Biochemist: The target is sirohydrochlorin cobaltochelatase from Saccharolobus islandicus: MLGVLLVLHGSKIPEWKDVGIKYAEYLSRYFNLVEFGFLEFNKPTLSEALSNLLAKGANKIVVVPLLFATGTHFKRDIPRLLGIDGDEKKIQYMGKEIEIIIADPLGFDEKIGEVLVKRVNETYNKNY

The starting antibody Fv, numbered sequentially along each chain, is: VH: EVTLKESGPALVKPTQTLTLTCTFSGFSLATQPFKVGWIRQPPGKALEWLANIYSNDLKFYNPSLKNRLTISKDTSKNQVVLTMTNMDPVDTATYYCARKLITSFDVWGQGTMVTVSS VL: DIQMTQSPSSLSASVGDRVTITCLASEDVSDYLAWYQQKPGKAPKLLIYAASILQSGVPSRFSGSGSGTDYTLTISSLQPEDFATYYCQQLYNLPYTFGGGTKVEIK

Predicted structure:
């Protein structure tokens, strides 16, 4: 059973947290089991979010970073905070066998580029 | 433009089985992922969550209602169905279906009042 | 089960007043908290999700705050159409429990 774990960096600034959660709610319209977890500053933690997915019966987890690019540290931090070996996909977690795969961060995508173009045009048209 | 509408009997006798139907408009249960819950509200009292069903047929029930509840889906009719056995006057309430997201129920039906009396 | 304690159970206020309603969870609900408005004979309407995020189409005079176990709904300038009962709900753990409600009356 597929579970989706959206990874958010977290922030002491509420607006940053709220934007991340809005993306998680967006994903929940396309996948049955979606949770979000924060690297720092906010709750739930990654391990708490994973536990919530497992409690609902997820056993094949896709971990999706909401980040443009993560350096090697962030790729290592996500496995560490989830308590997984970077090379193993099948692990025992709270007495259950699960599979976890970490997706690539967003990177470059033309759809993201389209949003940037929209922001330029809207701002220009409103002010000039 | 997603809307939900509950239907079912307005009056049920004690011990009878209640069957309620939640019908979706503006959304296809056959082709899109969904999460739907049932919530009830006795007159003048708090809301009580009853059950959820997910499009992958995952089901959750309020343990306080034991084995009285069955939730199912009929995607060909665009419907979710709640069955509640052994109705009692204390089960008199307005019954709602609602769409669930992660942190809310964001779209609610108008509700249907069910009275349980002799 | 996570119990949600809502206060006050009722209040009266004048148009233009700032109104605050509190919701206490018996356990940390990690901002998995929604606020609903319900008018007599109507279904609940979502106002706030994830403790602080305003639902689309809801007036900006509504705001949510808090964390952990303590949450607050604020109406910054009460309007005549805000006469209703307000409910909080946690969606962190099953069963998804509601507060007892707060009835807001306009003087």
């Amino acid at each position: 059973m597929l579970g989706v774990l959206l990874v958010l960096h977290g922030s002491k600034i509420p607006e940053w947290k709220d934007v991340g959660i809005k993306y998680a709610e967006y994903l929940s319209r396309y996948f049955n089991l979606v949770e979000f977890g924060f690297l720092e500053f906010n709750k739930p933690t990654l391990s708490e979010a994973l536990s919530n997915l497992l409690a609902k019966g997820a056993n094949k987890i896709v971990v999706v970073p909401l980040l443009f690019a993560t350096g090697t540290h962030f790729k290592r931090d996500i496995p560490r905070l989830l308590g997984i070996d970077g090379d193993e996909k099948k692990i025992q977690y709270m007495g259950k066998e699960i599979e976890i795969i970490i997706a690539d961060p967003l990177g470059f995508d033309e759809k993201i580029g389209e949003v940037l173009v929209k922001r330029v045009n809207e701002t220009y048209n409103k002010n000039y | 433009e997603v809307t939900l509408k509950e239907s079912g009997p307005a009056l049920v006798k004690p011990t009878q089985t209640l069957t309620l139907t939640c019908t979706f408009s503006g959304f296809s249960l056959a082709t899109q992922p969904f999460k739907v819950g049932w919530i009830r509200q006795p007159p003048g009292k708090a809301l009580e969550w009853l059950a959820n069903i997910y499009s992958n047929d995952l089901k959750f029930y309020n343990p306080s209602l034991k084995n009285r509840l069955t939730i199912s889906k009929d995607t060909s009719k665009n419907q979710v169905v709640l069955t509640m056995t052994n109705m009692d006057p204390v089960d008199t309430a307005t019954y709602y279906c609602a769409r669930k997201l992660i942190t809310s129920f964001d779209v609610w039906g108008q509700g249907t009042m069910v009275t349980v009396s002799s | 089960d996570i119990q949600m304690t809502q206060s006050p159970s009722s209040l009266s206020a004048s148009v233009g007043d700032r109104v605050t309603i509190t919701c206490l969870a018996s356990e940390d609900v990690s901002d998995y908290l929604a606020w609903y408005q319900q008018k007599p004979g109507k279904a609940p309407k979502l106002l706030i999700y994830a403790a602080s995020i305003l639902q689309s189409g809801v007036p900006s005079r509504f705001s949510g705050s808090g964390s952990g176990t303590d949450y607050t709904l604020t109406i910054s300038s009460l309007q005549p159409e805000d006469f209703a009962t307000y409910y909080c709900q946690q969606l962190y753990n099953l069963p998804y429990t509601f507060g007892g409600g707060t009835k807001v009356e306009i003087k």

Structural biologist: Every structure and every effect on binding here is computed rather than measured.

Biochemist: What happens with heavy T103->S?

Structural biologist: The threonine hydrogen-bonds to target E25 through both backbone and side chain, and rests against target F36. Computed binding goes down sharply, leaving no reliable pose. Serine keeps the hydroxyl, so the missing methyl probably matters for packing or for orienting that group.

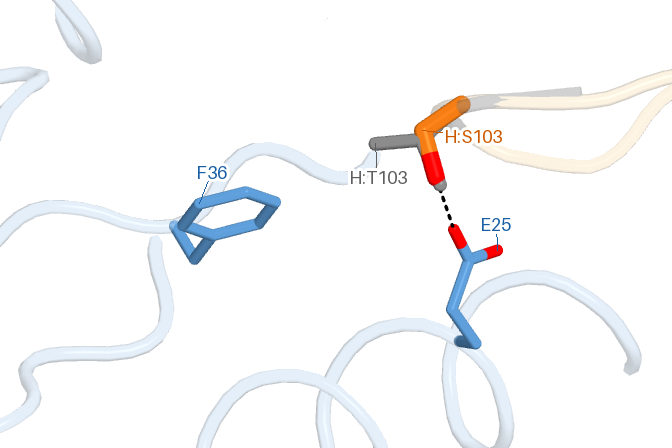
Heavy T103->S beside target E25 and F36, with the old side chain gray, the new one orange and target residues blue. Each close-up shows one of several predicted models, with close polar atoms joined by dashes; the text counts only contacts that most of the models share.

Biochemist: And light Y49->Q?

Structural biologist: This framework tyrosine lies against target E25. The variant scores below the parent. Glutamine only grazes E25, suggesting that the broad ring covers this part of the helix better.

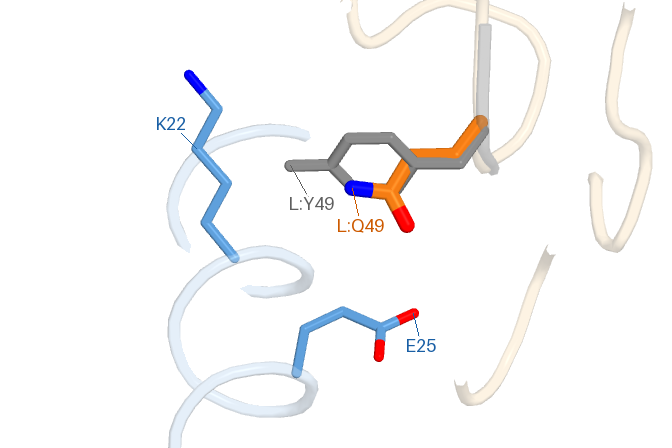
Light Y49->Q with target K22 and E25.

Biochemist: What about heavy Y54->N with heavy L101->T?

Structural biologist: The tyrosine contacts target N32 and L33, while the leucine brushes target E25, S28 and R29. The pair is predicted to be very damaging, and the antibody cannot be placed with confidence. Lost nonpolar surface may be responsible, at either position or both.

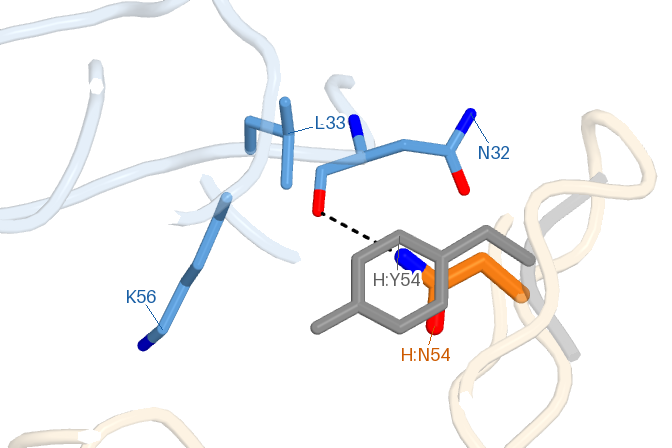
Heavy Y54->N with target N32, L33 and K56.

Biochemist: How do light I53->D and light Y92->T fare?

Structural biologist: The isoleucine sits on target D18, I21 and K22; the tyrosine just reaches target E48 and N52. The modelled interaction gets much weaker, with no dependable pose. A carboxylate beside target I21 and D18 seems a poor match, though this round does not isolate it.

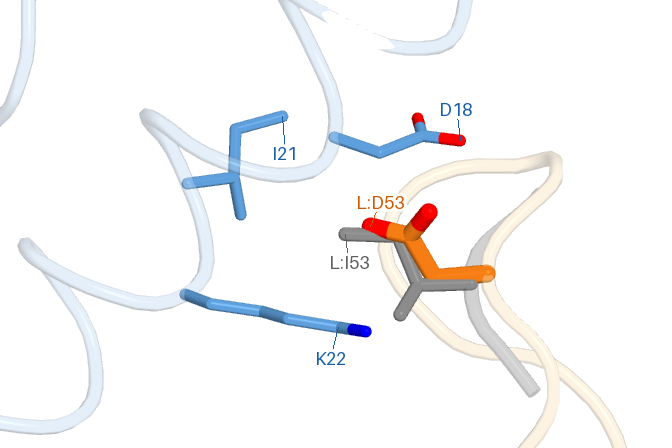
Light I53->D with target D18, I21 and K22.

Biochemist: Next come heavy R99->W and light Y92->H. What do they do?

Structural biologist: The arginine lies near target R29, another positive charge, and the tyrosine skims target E48 and N52. The pair is predicted to be tolerated, scoring about level, so the parent stays. Tryptophan hardly meets target R29, and histidine has no lasting contact. Target R29 gains a salt bridge with heavy D106 and packing from heavy L101, but losses elsewhere, including heavy S55's backbone hydrogen bond to target N32, may offset that.

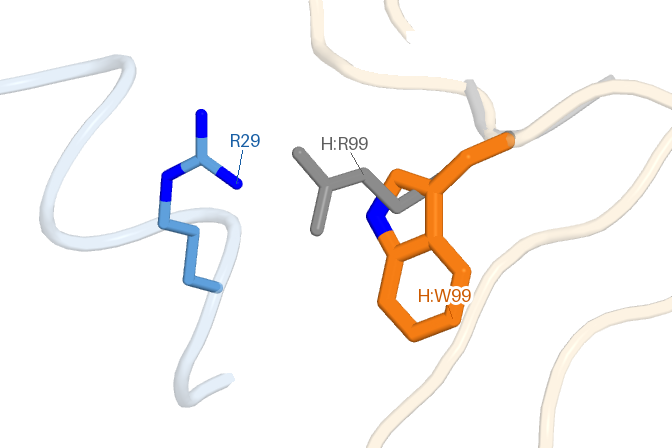
Heavy R99->W with target R29.

Biochemist: What about heavy S55->I plus light S52->T?

Structural biologist: The heavy serine hydrogen-bonds to target N32 through backbone and side chain, and the light serine bonds to target D18. Computed binding goes down. Threonine keeps its bond, whereas isoleucine retains only the backbone bond and leans on N32. Losing that hydroxyl is a plausible cause, but the changes are not separated.

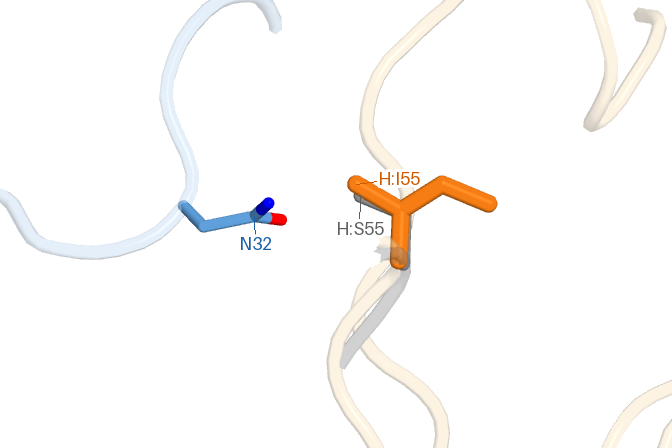
Heavy S55->I with target N32.

Biochemist: And heavy R99->Y alone?

Structural biologist: Again, the arginine faces target R29. This change is predicted to be advantageous and joins the parent. Tyrosine makes little contact, but heavy D106 forms a salt bridge with target R29, and heavy L101 settles against it. Removing repulsion probably lets these neighbours engage. Tryptophan allows the same contacts, so its bulk or the accompanying light change may have cancelled the benefit there.

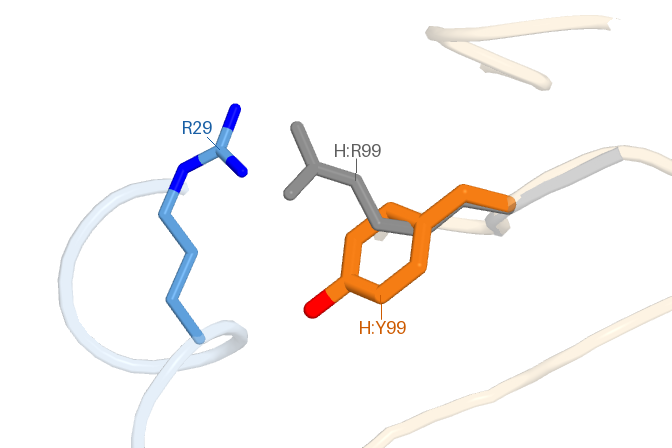
Heavy R99->Y with target R29.

Biochemist: What does heavy I102->V do?

Structural biologist: This CDR-H3 isoleucine nestles among target A24, E25, S28, V34 and F36, with a backbone hydrogen bond to E25. The modelled interaction gets weaker. Valine loses target A24 and S28 while keeping the rest, so it appears too short to fill the site.

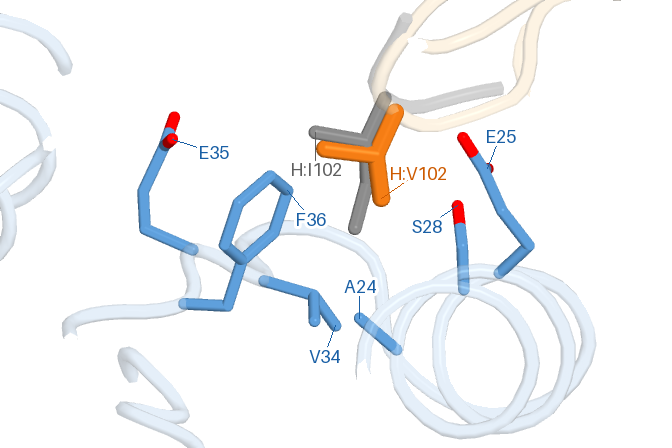
Heavy I102->V with target A24, E25, S28, V34, E35 and F36.

Biochemist: And heavy I102->V together with heavy L101->I?

Structural biologist: The isoleucine fills that site, and the leucine now touches target R29. The pair scores far below the parent, with no trustworthy pose. Since valine alone costs less, branching near the backbone at heavy 101 may add a penalty.

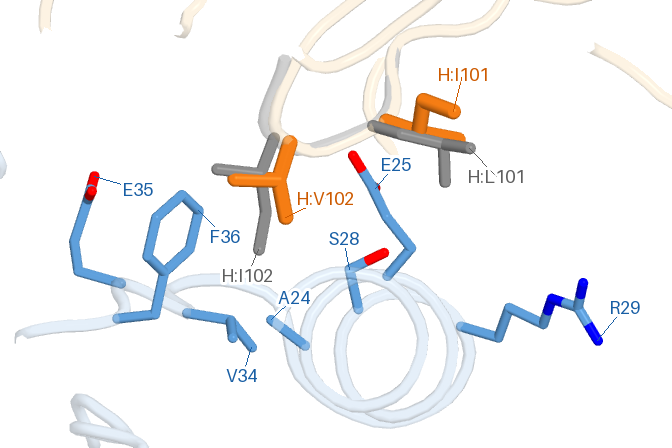
Heavy I102->V and L101->I with target residues including E25, R29 and F36.

Biochemist: What comes of heavy P33->V with light S52->R?

Structural biologist: The proline contacts target Y30, and the serine hydrogen-bonds to target D18. Computed binding goes up, and both changes carry forward. Valine lies along target R29, Y30, F31 and N32, while arginine makes a salt bridge with D18 despite approaching the positive target K17. Broader packing, charge pairing or both could explain the gain.

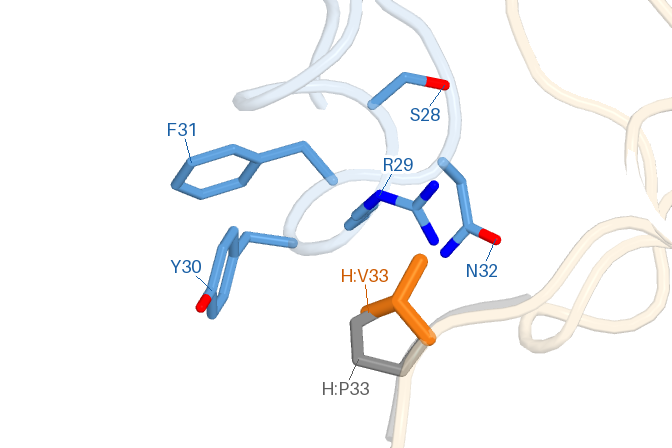
Heavy P33->V with target S28 through N32.

Biochemist: How about heavy N56->D with heavy I102->V?

Structural biologist: The asparagine rests on target N32, and the isoleucine occupies its site between target A24 and F36. The pair is predicted to be severely damaging, and its placement is uncertain. Valine is already unfavorable alone; the added charge may compound that, but no reliable contacts show how.

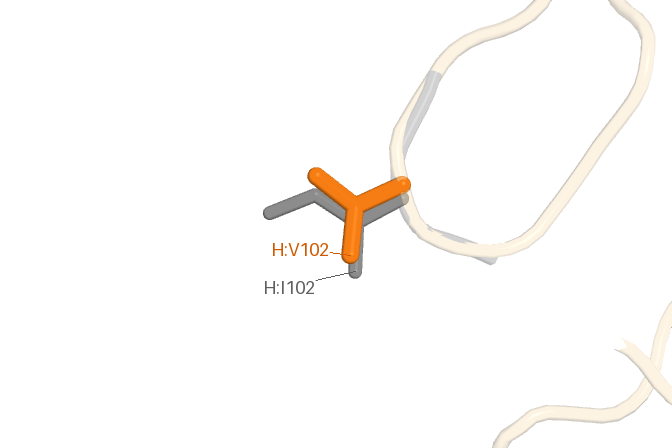
Heavy I102->V, with the old binder laid onto the new pose and no target residue near enough to draw.

Biochemist: What about light D31->S and light R52->D?

Structural biologist: Light D31 forms a salt bridge with target K17; light R52 pairs with target D18 but also sits near K17. The modelled interaction gets stronger, making this the parent. Serine has no steady partner, and light D52 takes over the bridge to K17, although it is close to the negative D18. Light S30 also gains contact with target P44. Relieving repulsion at K17 may help, but with one unfavorable pairing exchanged for another, the contacts do not fully explain the gain.

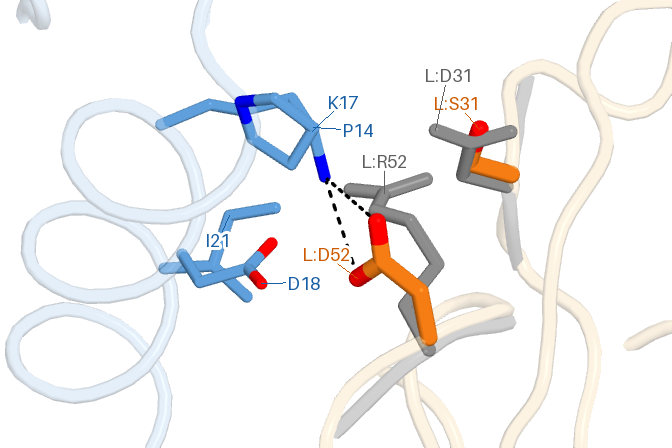
Light R52->D and D31->S with target P14, K17, D18 and I21.

Biochemist: And heavy Y99->W with heavy L101->Q?

Structural biologist: The tyrosine grazes target R29, and the leucine packs against it. Computed binding goes down steeply. Tryptophan finds no stable contact, and glutamine hydrogen-bonds to target S28. Meanwhile heavy K35 loses a bond to S28, and heavy D106 loses its bridge to R29. The pair seems to disrupt more than one new bond repays.

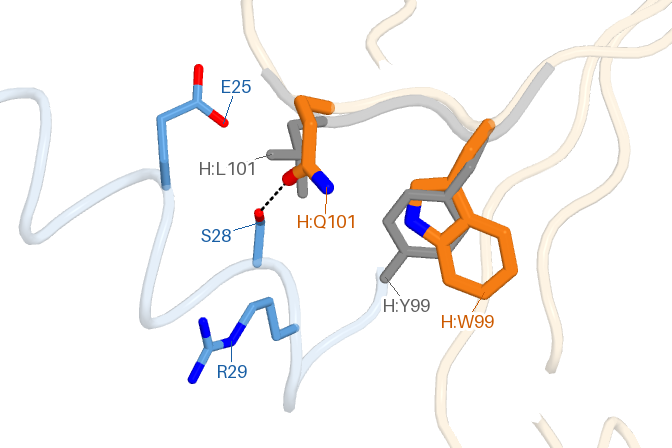
Heavy L101->Q and Y99->W with target E25, S28 and R29.

Biochemist: What follows from heavy N56->D and heavy L58->G?

Structural biologist: The asparagine touches target N32 and bonds to it through its backbone; the leucine covers target M1 and L33. The variant scores below the parent. Aspartate contacts M1 and N32 without that bond, and glycine makes no consistent contact. Either loss could account for the decline.

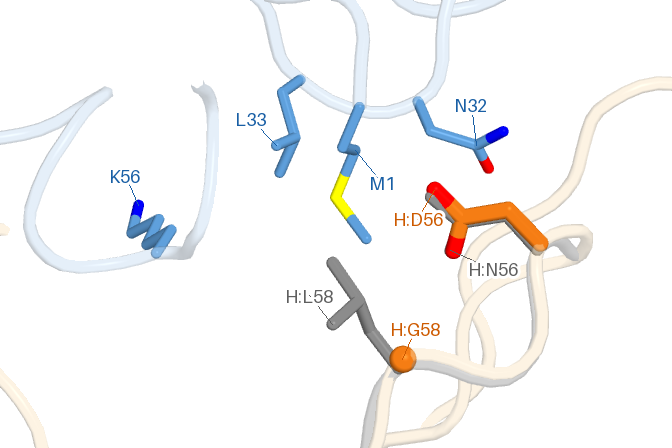
Heavy N56->D and L58->G with target M1, N32, L33 and K56.

Biochemist: How do heavy K35->Y and heavy T103->N fare?

Structural biologist: The lysine hydrogen-bonds to target S28 and the backbones of target S28 and F31, while the threonine engages target E25 and F36. The modelled interaction gets far weaker, without a credible pose. Tyrosine probably cannot reproduce lysine's bonds, and asparagine lacks threonine's methyl, but their shares are unknown.

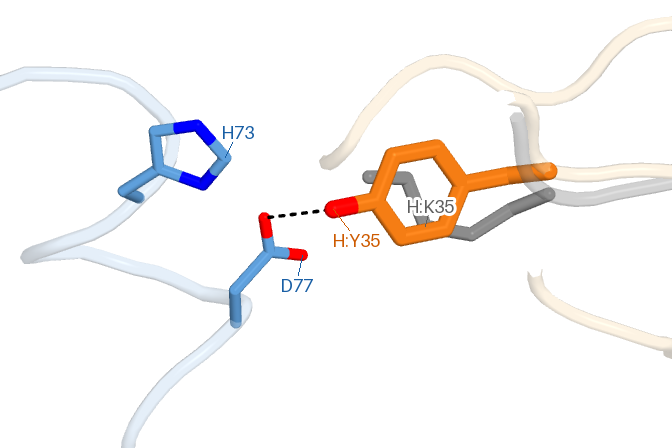
Heavy K35->Y, with the old binder laid onto the new pose and target H73 and D77 drawn.

Biochemist: What about heavy T103->W with light Y96->Q?

Structural biologist: The threonine holds target E25 and F36, and the tyrosine scarcely reaches target K56. This pair scores far below the parent, and its pose is unresolved. Tryptophan removes the hydroxyl and may crowd the site, though the light change could contribute.

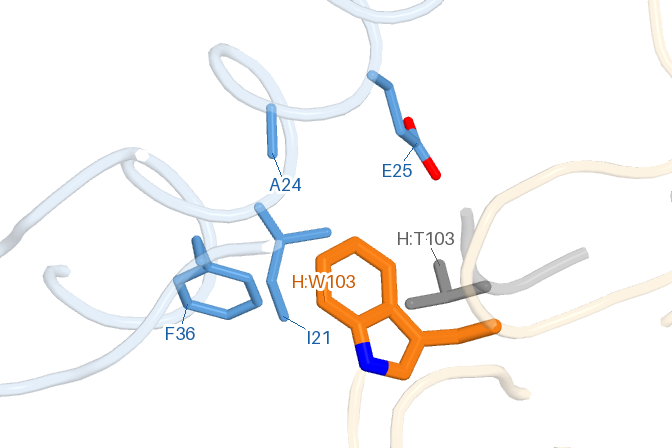
Heavy T103->W with target I21, A24, E25 and F36.

Biochemist: Which design is best overall?

Structural biologist: The one carrying heavy P33->V and R99->Y with light D31->S and S52->D, the latter by way of arginine. It scores far above the start and has a confidently predicted interface: VH: EVTLKESGPALVKPTQTLTLTCTFSGFSLATQVFKVGWIRQPPGKALEWLANIYSNDLKFYNPSLKNRLTISKDTSKNQVVLTMTNMDPVDTATYYCAYKLITSFDVWGQGTMVTVSS VL: DIQMTQSPSSLSASVGDRVTITCLASEDVSSYLAWYQQKPGKAPKLLIYAADILQSGVPSRFSGSGSGTDYTLTISSLQPEDFATYYCQQLYNLPYTFGGGTKVEIK

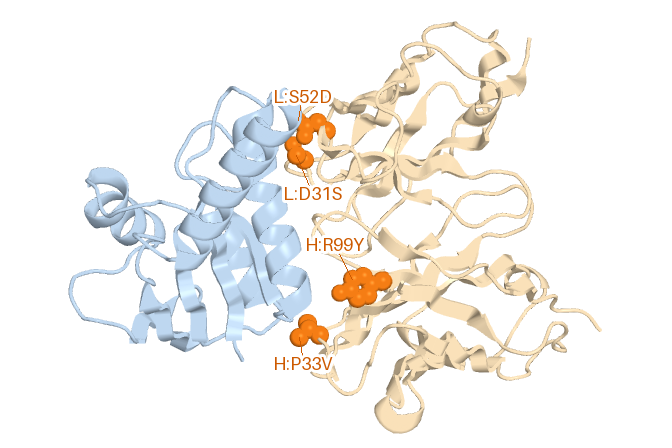
The final complex, with the target pale blue, the binder pale orange and side chains that differ from the start as orange spheres.

Biochemist: So what does this target want from a binder?

Structural biologist: The predictions favor a close fit around target E25 and F36: isoleucine at heavy 102, threonine at heavy 103 and an aromatic ring at light 49, with light Y32 also meeting F36. Near target R29, they favor neutral tyrosine at heavy 99, leucine at heavy 101 and the acidic heavy D106. Along target S28 to L33, the best model uses hydrogen bonds from heavy K35, S55 and N56 and packing from heavy V33, Y54 and L58. It also places nonpolar light I53 over target I21 and an acid at light 52 beside target K17.

The predictions argue against replacing heavy T103, shortening heavy I102 or putting positive charge beside target R29. They also disfavor trading nonpolar contacts for small or polar side chains, though that lesson rests mostly on paired changes.